The site on this target posed a problem of mixed chemistry. Its helices and glycine-rich loops offered charged side chains, exposed backbone and a scattering of hydrophobic groups, so a binder had to bury surface without stranding polar atoms that water would otherwise satisfy. The target was a phospholipid/glycerol acyltransferase domain-containing protein from an unclassified Chloroflexota bacterium, possibly just one domain of it, and the binder was a 120-residue nanobody. All structures and binding outcomes here were computed, and none came from an assay.

Target sequence: MANVLVQGSREQALVESKPHRWALSFWARGFRRLARQQVVMRHVRRFCQPMELAGLEHLSQLPTPAIIIANHTSHFDVVIALSILPERLYSRVAVAAAADRFYTGKIKDRIKGAWHSLRYNTYPITRGGGRAALTHSEWLLEHDWSLLLFPEGKRSRTGELLPFHPGPAILALRQGVPVLPVHIEGASNILQPGTRWARPAAVRVKAGPPLAFDGNDSVQEAMAKMEAAMRALAQPQPVEVVESREPSLAGRR

Starting nanobody: DVQLVESGGGLVQPGGSLRLSCAASGDTFLILAMGWYRQAPGKQRELVATIYISGRTKYADSVKGRFTISRDNAKNTVYLQMNSLRPEDTAVYYCNANSVGEDYTNTKYWGQGTLVTVSS

Predicted complex (target, then binder):
Amino acid sequence: MANVLVQGSREQALVESKPHRWALSFWARGFRRLARQQVVMRHVRRFCQPMELAGLEHLSQLPTPAIIIANHTSHFDVVIALSILPERLYSRVAVAAAADRFYTGKIKDRIKGAWHSLRYNTYPITRGGGRAALTHSEWLLEHDWSLLLFPEGKRSRTGELLPFHPGPAILALRQGVPVLPVHIEGASNILQPGTRWARPAAVRVKAGPPLAFDGNDSVQEAMAKMEAAMRALAQPQPVEVVESREPSLAGRR
Amino acid sequence: DVQLVESGGGLVQPGGSLRLSCAASGDTFLILAMGWYRQAPGKQRELVATIYISGRTKYADSVKGRFTISRDNAKNTVYLQMNSLRPEDTAVYYCNANSVGEDYTNTKYWGQGTLVTVSS
């Protein structure tokens, strides 16, 4: 699998995925708010048992637009990450997705991509380096949308944190937005390789303090900060038990 | 490599206004952010304002509400509108660009500096 924010899906697929603007419409946002309970929270309540949360105050206080980065070990990571967001972040967040899966020129893939954009507000990214790989992400941030990104570029099969790609750092530095790290542990146990059905598993989610960068930071320094913050969240810490499967966790603020 | 050409400094009375310009030219993979720094006599160089390529801005607390940084993407030019100037704003003002090459190595570029004098 190619790097996140890099690697060529067809340039045409990126252009044809402009449907993500319709995914930002009032009607799509309204549908997505309803779908949060039917899809996102339902999956969390069913499969994240128990679910341990730490650091949610960092999300509540996060200035927007922002970049939220999460490690990636499971297909459920998107749903889990969306479930912990306060409503103000959830209502204006977009999720990066590989364009080669959903946003190709094939009609079947475009239909799947449109459905994902409606349900999760996903947007296509090209795999590969350079300015073109960042086009949609920068457009979203410039229009006050926050992003959910997976800086490893692919799911980790071992559960260990993979090296980060420079894209998230470049976005933060160019757009002048904070980066908030989220670490998800245990999600890979929900649907293990070789099984047909998802099953409940213990999940631990930790949100860290937002990282701020100024105009003097280098890409390498920003990447190192992001990796260090993510690794710090991966460390064991005192466990706080919360009832995070409730919609009220996201809505009661 | 990026070249920064500053203009617009000068002498102004307290309460007056000046507009600084910084035109960027040259070749680089990406410009991350541009901004203005200033250095008063006997002081260290300090950040005044940053504008990101996105158009987002940050200001030092001492200039918030009085200074406005802006950019013209078509001309690769950054402006600093300085209003309600005070004698403590007297300094050499430097344009700065933080850029990155294709190998993700950062290079910071500086202008020559332009003197702003606010005298009673």
């Amino acid at each position: 699998m190619a790097n996140v924010l890099v690697q060529g899906s067809r340039e045409q697929a990126l252009v044809e995925s402009k449907p993500h603007r319709w995914a930002l419409s009032f009607w799509a946002r309204g549908f997505r708010r309803l779908a949060r309970q039917q899809v996102v929270m339902r999956h969390v309540r069913r499969f994240c048992q128990p679910m341990e949360l730490a650091g949610l105050e960092h999300l509540s206080q996060l200035p927007t637009p922002a970049i939220i980065i999460a490690n990636h070990t499971s297909h459920f990571d998107v749903v889990i990450a969306l479930s912990i967001l306060p409503e103000r972040l959830y209502s204006r967040v977009a999720v990066a997705a590989a364009a080669d899966r959903f946003y190709t020129g094939k009609i079947k893939d475009r239909i799947k991509g449109a459905w994902h954009s409606l349900r999760y507000n996903t947007y296509p990214i090209t795999r590969g380096g350079g300015r073109a790989a960042l086009t949609h992400s920068e457009w979203l941030l410039e229009h006050d949308w926050s992003l959910l990104l997976f800086p490893e570029g692919k799911r980790s099969r071992t559960g260990e944190l993979l090296p980060f790609h420079p894209g998230p750092a470049i976005l933060a530095l160019r757009q002048g937005v904070p980066v908030l790290p989220v670490h998800i542990e245990g999600a890979s146990n929900i649907l293990q390789p070789g099984t047909r059905w998802a099953r409940p598993a213990a999940v631990r989610v930790k949100a860290g303090p937002p990282l701020a960068f100024d105009g003097n930071d280098s890409v390498q320094e920003a990447m190192a900060k992001m990796e260090a913050a993510m690794r710090a969240l991966a460390q064991p810490q005192p466990v706080e038990v919360v009832e995070s499967r409730e919609p009220s966790l996201a809505g009661r603020r | 490599d990026v070249q920064l050409v500053e203009s617009g400094g000068g002498l102004v009375q307290p309460g007056g206004s000046l507009r600084l310009s910084c035109a960027a030219s040259g070749d680089t993979f990406l410009i991350l952010a541009m901004g203005w720094y200033r250095q008063a006599p006997g002081k260290q160089r300090e950040l005044v304002a940053t504008i990101y390529i996105s158009g987002r801005t940050k200001y030092a607390d001492s200039v918030k509400g009085r200074f406005t940084i802006s950019r013209d993407n078509a001309k690769n030019t950054v402006y600093l509108q300085m209003n309600s100037l005070r004698p403590e704003d007297t300094a050499v003002y430097y344009c700065n660009a933080n850029s990155v090459g294709e190998d993700y190595t950062n290079t910071k570029y500086w202008g020559q500096g332009t003197l702003v004098t606010v005298s009673s």

Numbering ran sequentially along each chain, with no antibody scheme. At the start, the binder's CDR1 lay by target R131, L173 and R174, its CDR2 followed target residues 173–177, and its CDR3 reached target P166, I170 and the stretch from G215 to V219. Each variant was built on, and compared with, the best design so far, called the template.

## Variant 1: R56T

The predicted consequence of R56T for complex formation was a large loss. In CDR2, R56 had formed a salt bridge with target D144, hydrogen-bonded to the backbone of L141 and rested against P65 and V177. With threonine, the complex could not be modelled reliably. A short, neutral side chain presumably could not replace arginine's reach and hydrogen-bond donors. The template kept R56.

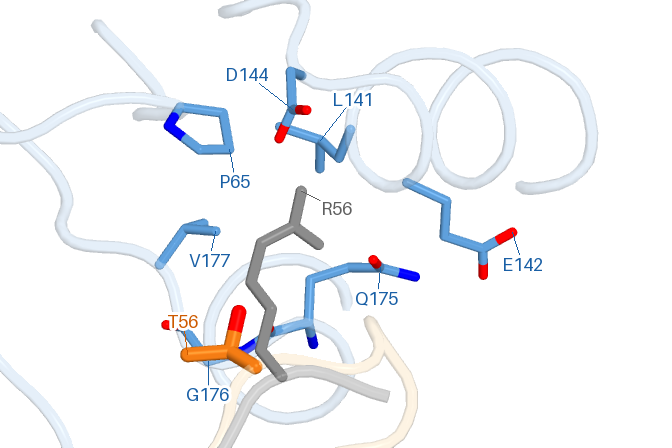
R56T laid onto the earlier design's pose near target P65, L141, D144 and V177, with the old side chain gray, the new one orange and target residues blue. These views use one predicted model apiece and draw its polar contacts as dashes; the text follows the consensus of the predictions, so the two can differ.

## Variant 2: Y52F

Predicted binding by the Y52F variant surpassed that of the template. This CDR2 tyrosine had lain across target L173, R174, Q175 and G176 and hydrogen-bonded to the F213 backbone. Phenylalanine gave up that bond, kept the packing and added target D214. Binder L47 and T50 also engaged D214, and R56 bonded to the Q175 backbone, although F29 lost its backbone bond to target R131. Removing the hydroxyl may have let the surfaces settle closer. Y52F entered the template.

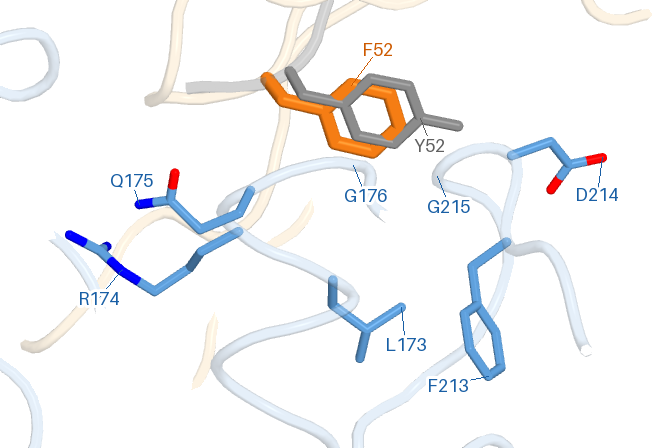
Y52F beside target L173 through G176, F213 and D214.

## Variant 3: Y104E

Y104E yielded a binder predicted to grip the target about as firmly as the template did. The CDR3 tyrosine had covered target P166 and I170, whereas glutamate only grazed P166. Trading a ring for a charge beside nonpolar residues cost surprisingly little, suggesting that this patch contributed only modestly. Y104 stayed.

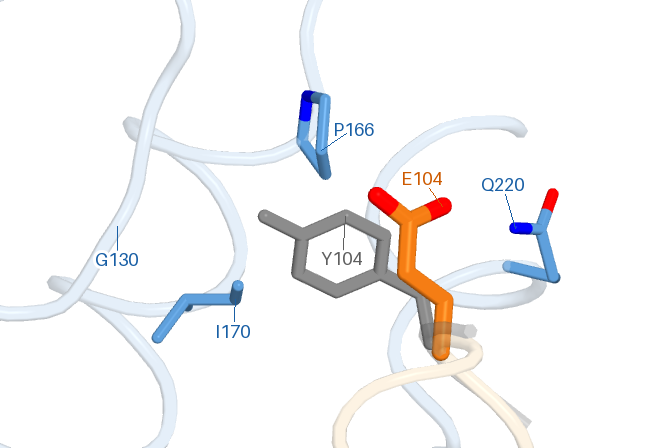
Y104E near target P166 and I170.

## Variant 4: N106S

In models of the complex, the N106S variant bound about as favorably as the template. Like asparagine, serine at this CDR3 position sat against target S218 and bonded to the V219 backbone. The binder moved somewhat, and the backbones of S106 and Y104 found target Q220. These additions brought no clear benefit, perhaps because they merely replaced bonds to water. The edit was not kept.

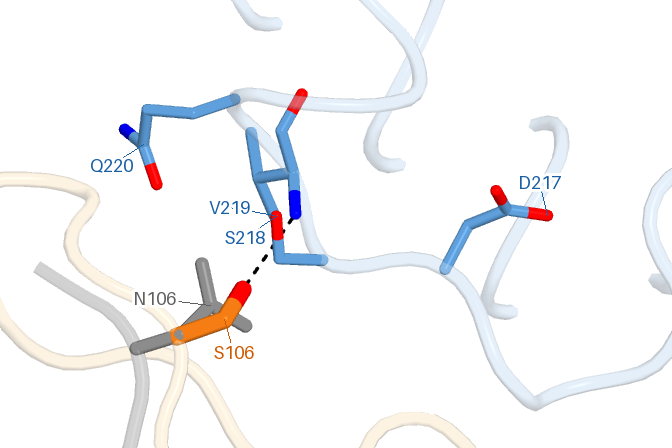
N106S alongside target S218, V219 and Q220.

## Variant 5: K108T

Here K108T lowered predicted binding. The CDR3 lysine had leaned on target N216 and bonded to its backbone, but threonine made no lasting contact. Elsewhere, binder T50 lost its bond to the target D214 backbone and R56 lost one to Q175. Threonine was probably too short to support this edge of the interface, and the template kept K108.

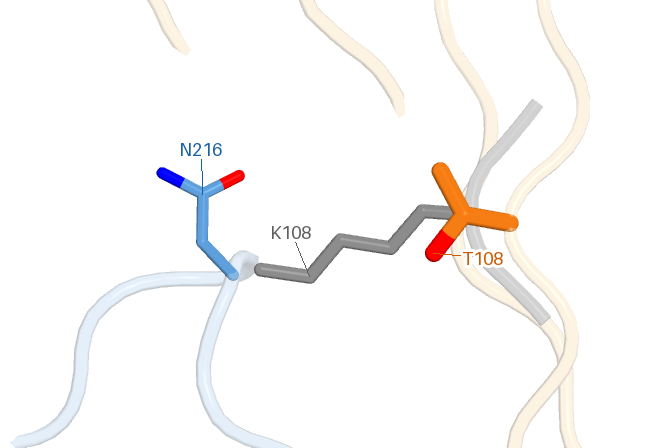
K108T near target N216.

## Variant 6: D27E/L30I/L32Y/K58Y

For D27E/L30I/L32Y/K58Y, the computed result was a large loss of binding. In CDR1, E27 dropped the aspartate's contact with target A2, I30 kept R174 and added V6, and Y32 retained L173 and R174. In CDR2, Y58 lay against target D214 instead of bonding to the F213 backbone as lysine had. Hydrogen bonds from binder I31, R56 and N98 to target R174, Q175 and D217, respectively, also disappeared. The eroded polar network could explain the result, but no single edit could be blamed, and none was kept.

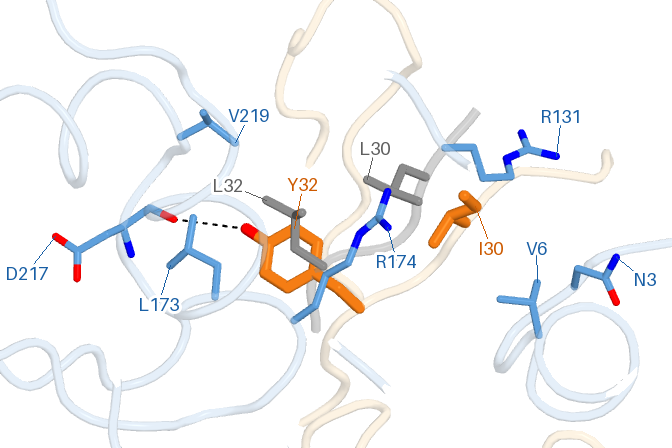
L32Y and L30I near target V6, L173 and R174.

## Variant 7: F29Y/L30V/I31V/L32V

Modelled binding by the F29Y/L30V/I31V/L32V variant trailed that of the template. Y29 brushed target R131 much as phenylalanine had. V30 left target R174 and only skimmed R131, V31 lost both V4 and the backbone bond to R174, and V32 kept R174 but no longer reached L173. The binder repositioned, and its V100 gained a backbone bond to target R131. Together, the shorter side chains seemed to leave CDR1 fitting loosely. The template was unchanged.

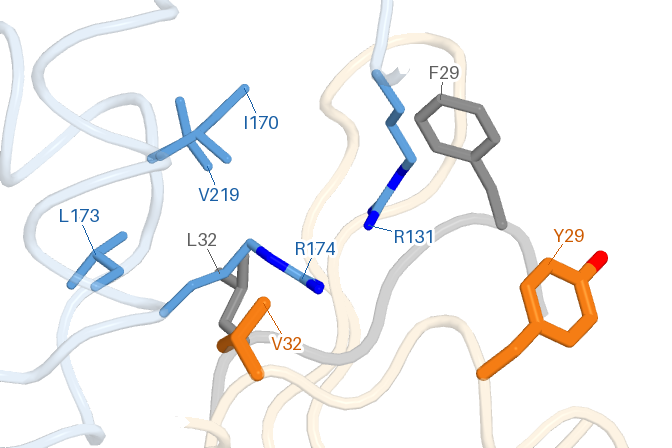
L32V and F29Y near target R131, L173 and R174.

## Variant 8: L32Y/G55D/Y104K/N106K

L32Y/G55D/Y104K/N106K gave a binder expected to hold the target far less firmly than the template. No dependable binding arrangement emerged. Of the replaced residues, L32 had touched target L173 and R174, Y104 had covered P166 and I170, N106 had engaged S218 and V219, and G55 had made no stable contact. Crowding, the new charges or loss of glycine's flexibility in CDR2 could each have contributed. All of these edits were discarded.

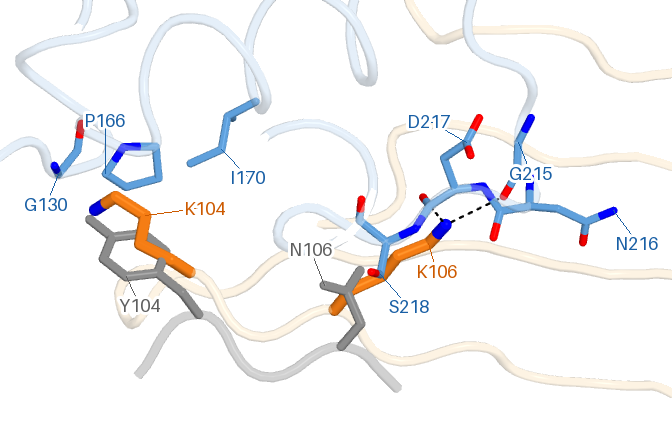
N106K and Y104K near target P166, I170 and S218.

## Variant 9: L30M

In the computed complex, the L30M variant bound about as well as the template. Leucine had rested on target R174, while methionine lay against R131, as did binder F29. Binder R56 lost a hydrogen bond to target Q175. Either arginine could offer its aliphatic stem to a nonpolar side chain, so the exchange may have been roughly even. L30M was not adopted.

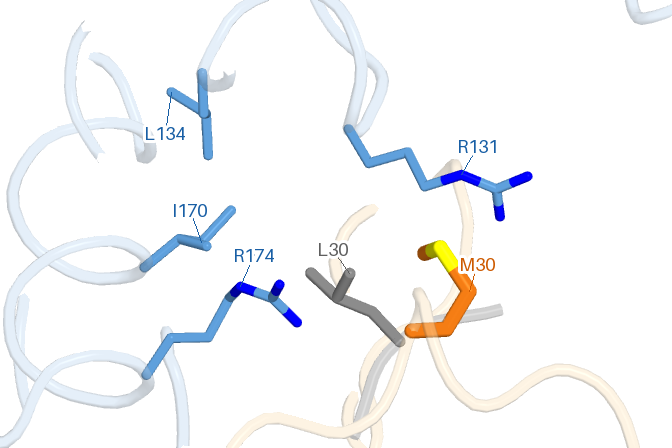
L30M near target R131 and R174.

## Variant 10: S54L

Here S54L sharply lowered predicted binding. This CDR2 serine had nestled against target Q175 and hydrogen-bonded to its backbone. With leucine, the binder could not be placed with confidence. A bulky side chain lacking a hydroxyl probably suited this close, polar spot poorly. S54 stayed.

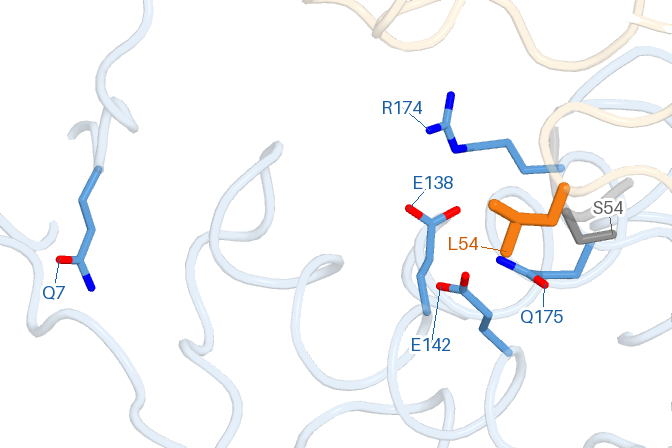
S54L near target E138, E142, R174 and Q175.

## Variant 11: F52H

F52H had a large negative effect on predicted complex formation. Phenylalanine had spanned target L173 through G176 and D214, whereas histidine left no trustworthy model of the complex. Since tyrosine had also supported a complex, the position seemed to need a six-membered carbon ring, which the smaller, more polar imidazole could not imitate. The template kept F52.

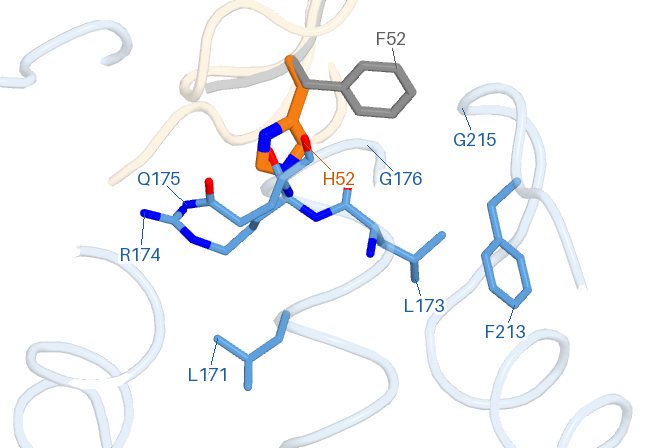
F52H laid onto the earlier design's pose, near target L173 through G176.

## Variant 12: I53A

Predicted binding by the I53A variant far surpassed that of the template. In CDR2, isoleucine had contacted target L5 and R174 and shared a backbone-to-backbone hydrogen bond with R174. Alanine gave up L5 but kept both interactions with R174, and binder S54 gained its own backbone-to-backbone bond to that residue. Binder F52 meanwhile drew away from target L173 and R174. Trimming the branched side chain probably allowed better pairing of the main chains, outweighing the lost packing. I53A joined Y52F in the template.

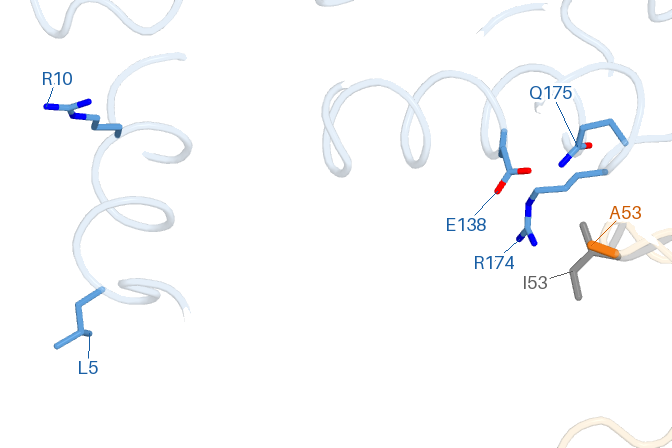
I53A near target L5, R174 and Q175.

## Variant 13: A33S/A53G/N106T/K108H

A33S/A53G/N106T/K108H produced a binder whose predicted grip roughly matched the template's. In CDR1, S33 only brushed target L173 and G215, where alanine had sat against G215. G53 retained the backbone bond to target R174 without alanine's packing, T106 preserved asparagine's contacts, and H108 traded lysine's bonds to N216 for glancing contact.

The binder shifted, with Y37 and T50 now bonding to the target G215 backbone. T50 let go of target D214, L30 of R174 and F52 of G215. Gains and losses apparently balanced, and the template stood.

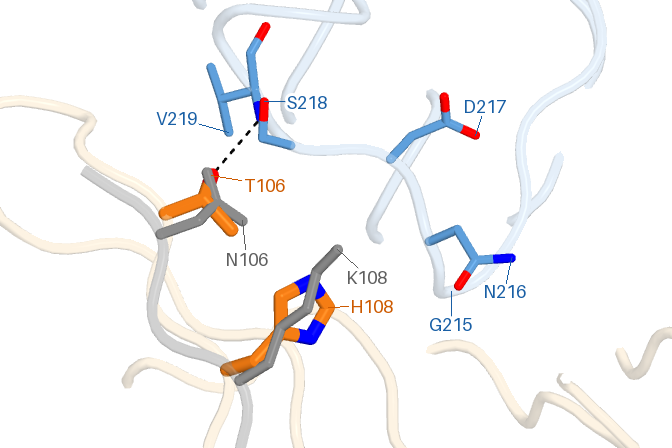
N106T and K108H along target G215 through V219.

## Variant 14: L32F/F52Y/K58R/Y104I

When modelled with the target, the L32F/F52Y/K58R/Y104I variant bound far less favorably than the template. F32 still met target L173 and R174. Y52 touched R174 but lost D214 and G215, R58 grazed A212 and F213 without lysine's backbone bond, and I104 kept I170 but not P166. As the binder moved, its L30 and I31 lost their hold on target R174, and T50 its bond to D214. Restoring tyrosine reversed an earlier favorable edit, but its share of this loss could not be separated. Nothing was carried forward.

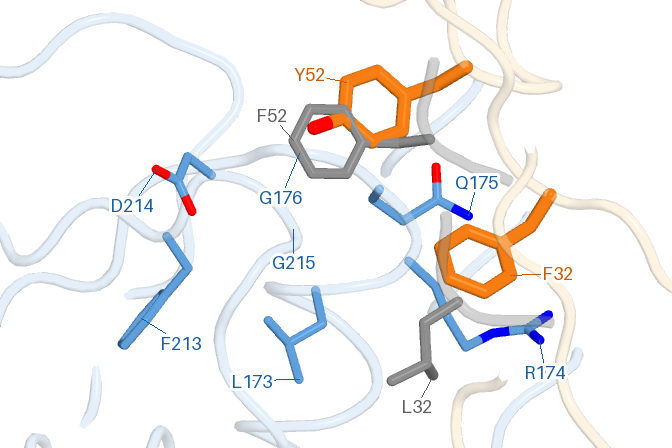
F52Y and L32F near target L173 through G176, D214 and G215.

## Variant 15: T105E

Here T105E kept predicted binding about steady. Neither threonine nor glutamate at this CDR3 position touched the target consistently, although binder K108 stopped leaning on target N216. The new charge probably remained in solvent. T105 stayed.

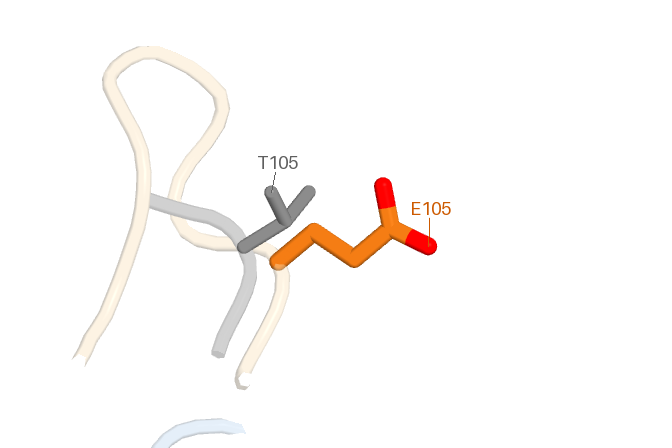
T105E with the old binder laid onto the new pose and no target residue close enough to be drawn.

## Variant 16: N106D

N106D made no clear difference to computed complex formation. Aspartate preserved the contact with target S218 and the bond to the V219 backbone, and also lay against V219. Binder F29 gained a backbone bond to target R131, while F52, N98 and K108 lost interactions with target G215, D217 and N216, respectively. As with serine, a small polar replacement seemed sufficient here. The edit was not retained.

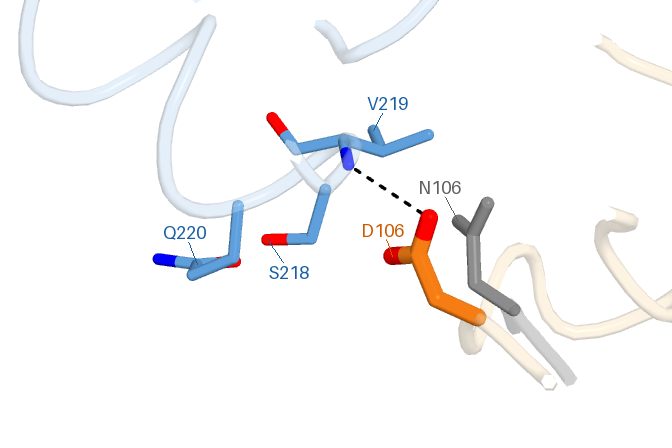
N106D beside target S218, V219 and Q220, with the old binder laid onto the new pose.

## Variant 17: L30S/A33S/N106S/K108F

Binding by the L30S/A33S/N106S/K108F variant was predicted to exceed that of the template. S30 gave up leucine's contact with target R174, and S33 only skimmed L173 and G215. S106 kept asparagine's contacts and added a backbone bond to Q220. F108 abandoned lysine's bonds to N216 and lay against S218.

In the altered orientation, binder Y37 and T50 bonded to the target G215 backbone and L47 met N216. T50 lost its bond to D214, while F52 and N98 lost interactions with G215. The phenyl ring may have supplied useful packing, but no edit could be credited alone, and N106S by itself had been neutral on an earlier template. The whole set was adopted.

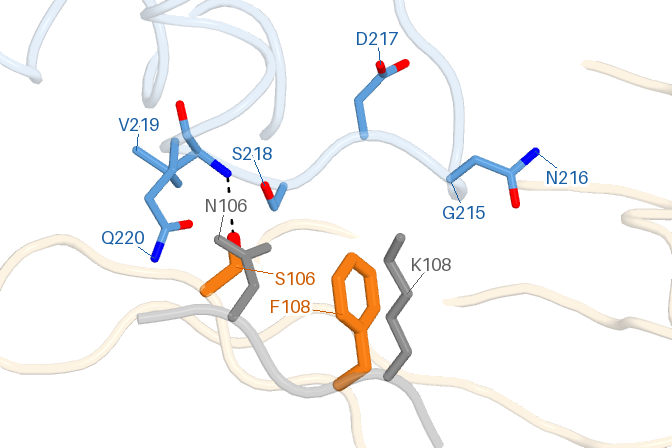
N106S and K108F along target G215 through Q220.

## What the predictions favored

The best design overall carried L30S/A33S/Y52F/I53A/N106S/K108F. Its interface was modelled with confidence, and it was predicted to bind far better than the starting nanobody.

Final nanobody: DVQLVESGGGLVQPGGSLRLSCAASGDTFSILSMGWYRQAPGKQRELVATIFASGRTKYADSVKGRFTISRDNAKNTVYLQMNSLRPEDTAVYYCNANSVGEDYTSTFYWGQGTLVTVSS

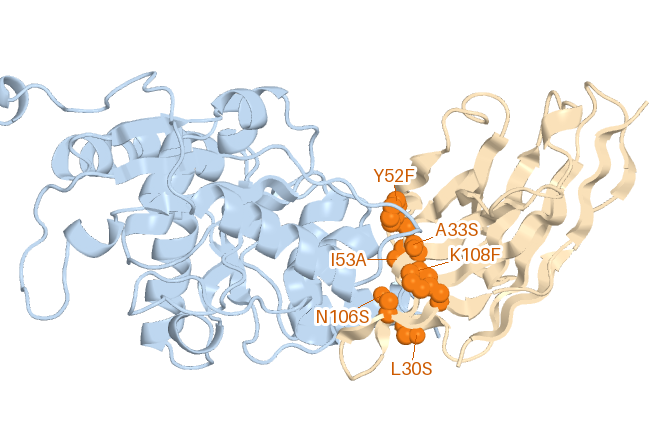
The whole final complex, with the target pale blue, the binder pale orange and side chains that differ from the start as orange spheres.

The predictions favored a CDR2 fitted closely to target R174, Q175 and G176. That meant phenylalanine at binder position 52, a small residue such as alanine at 53, and serine at 54 to bond with the target backbone. Position 56 favored arginine, which in the final model bonded to target L141 and Q175, no longer showing the initial salt bridge. Binder L32 and K58 flanked this core, though they were only ever replaced in combinations, all predicted to bind worse.

Target residues 214–220 supplied the other main surface, engaging binder framework residues Y37 and L47 along with T50, N98 and the end of CDR3. Small polar side chains suited binder position 106. At 108, lysine could hydrogen-bond, and phenylalanine could pack in the company of other edits. Positions 30, 104 and 105 appeared more forgiving.

The models argued against histidine at 52, bulk at 53 or 54, and threonine at 56 or 108. Overall, they favored side chains that left room for hydrogen bonds to the target's backbone, with nonpolar packing arranged around them.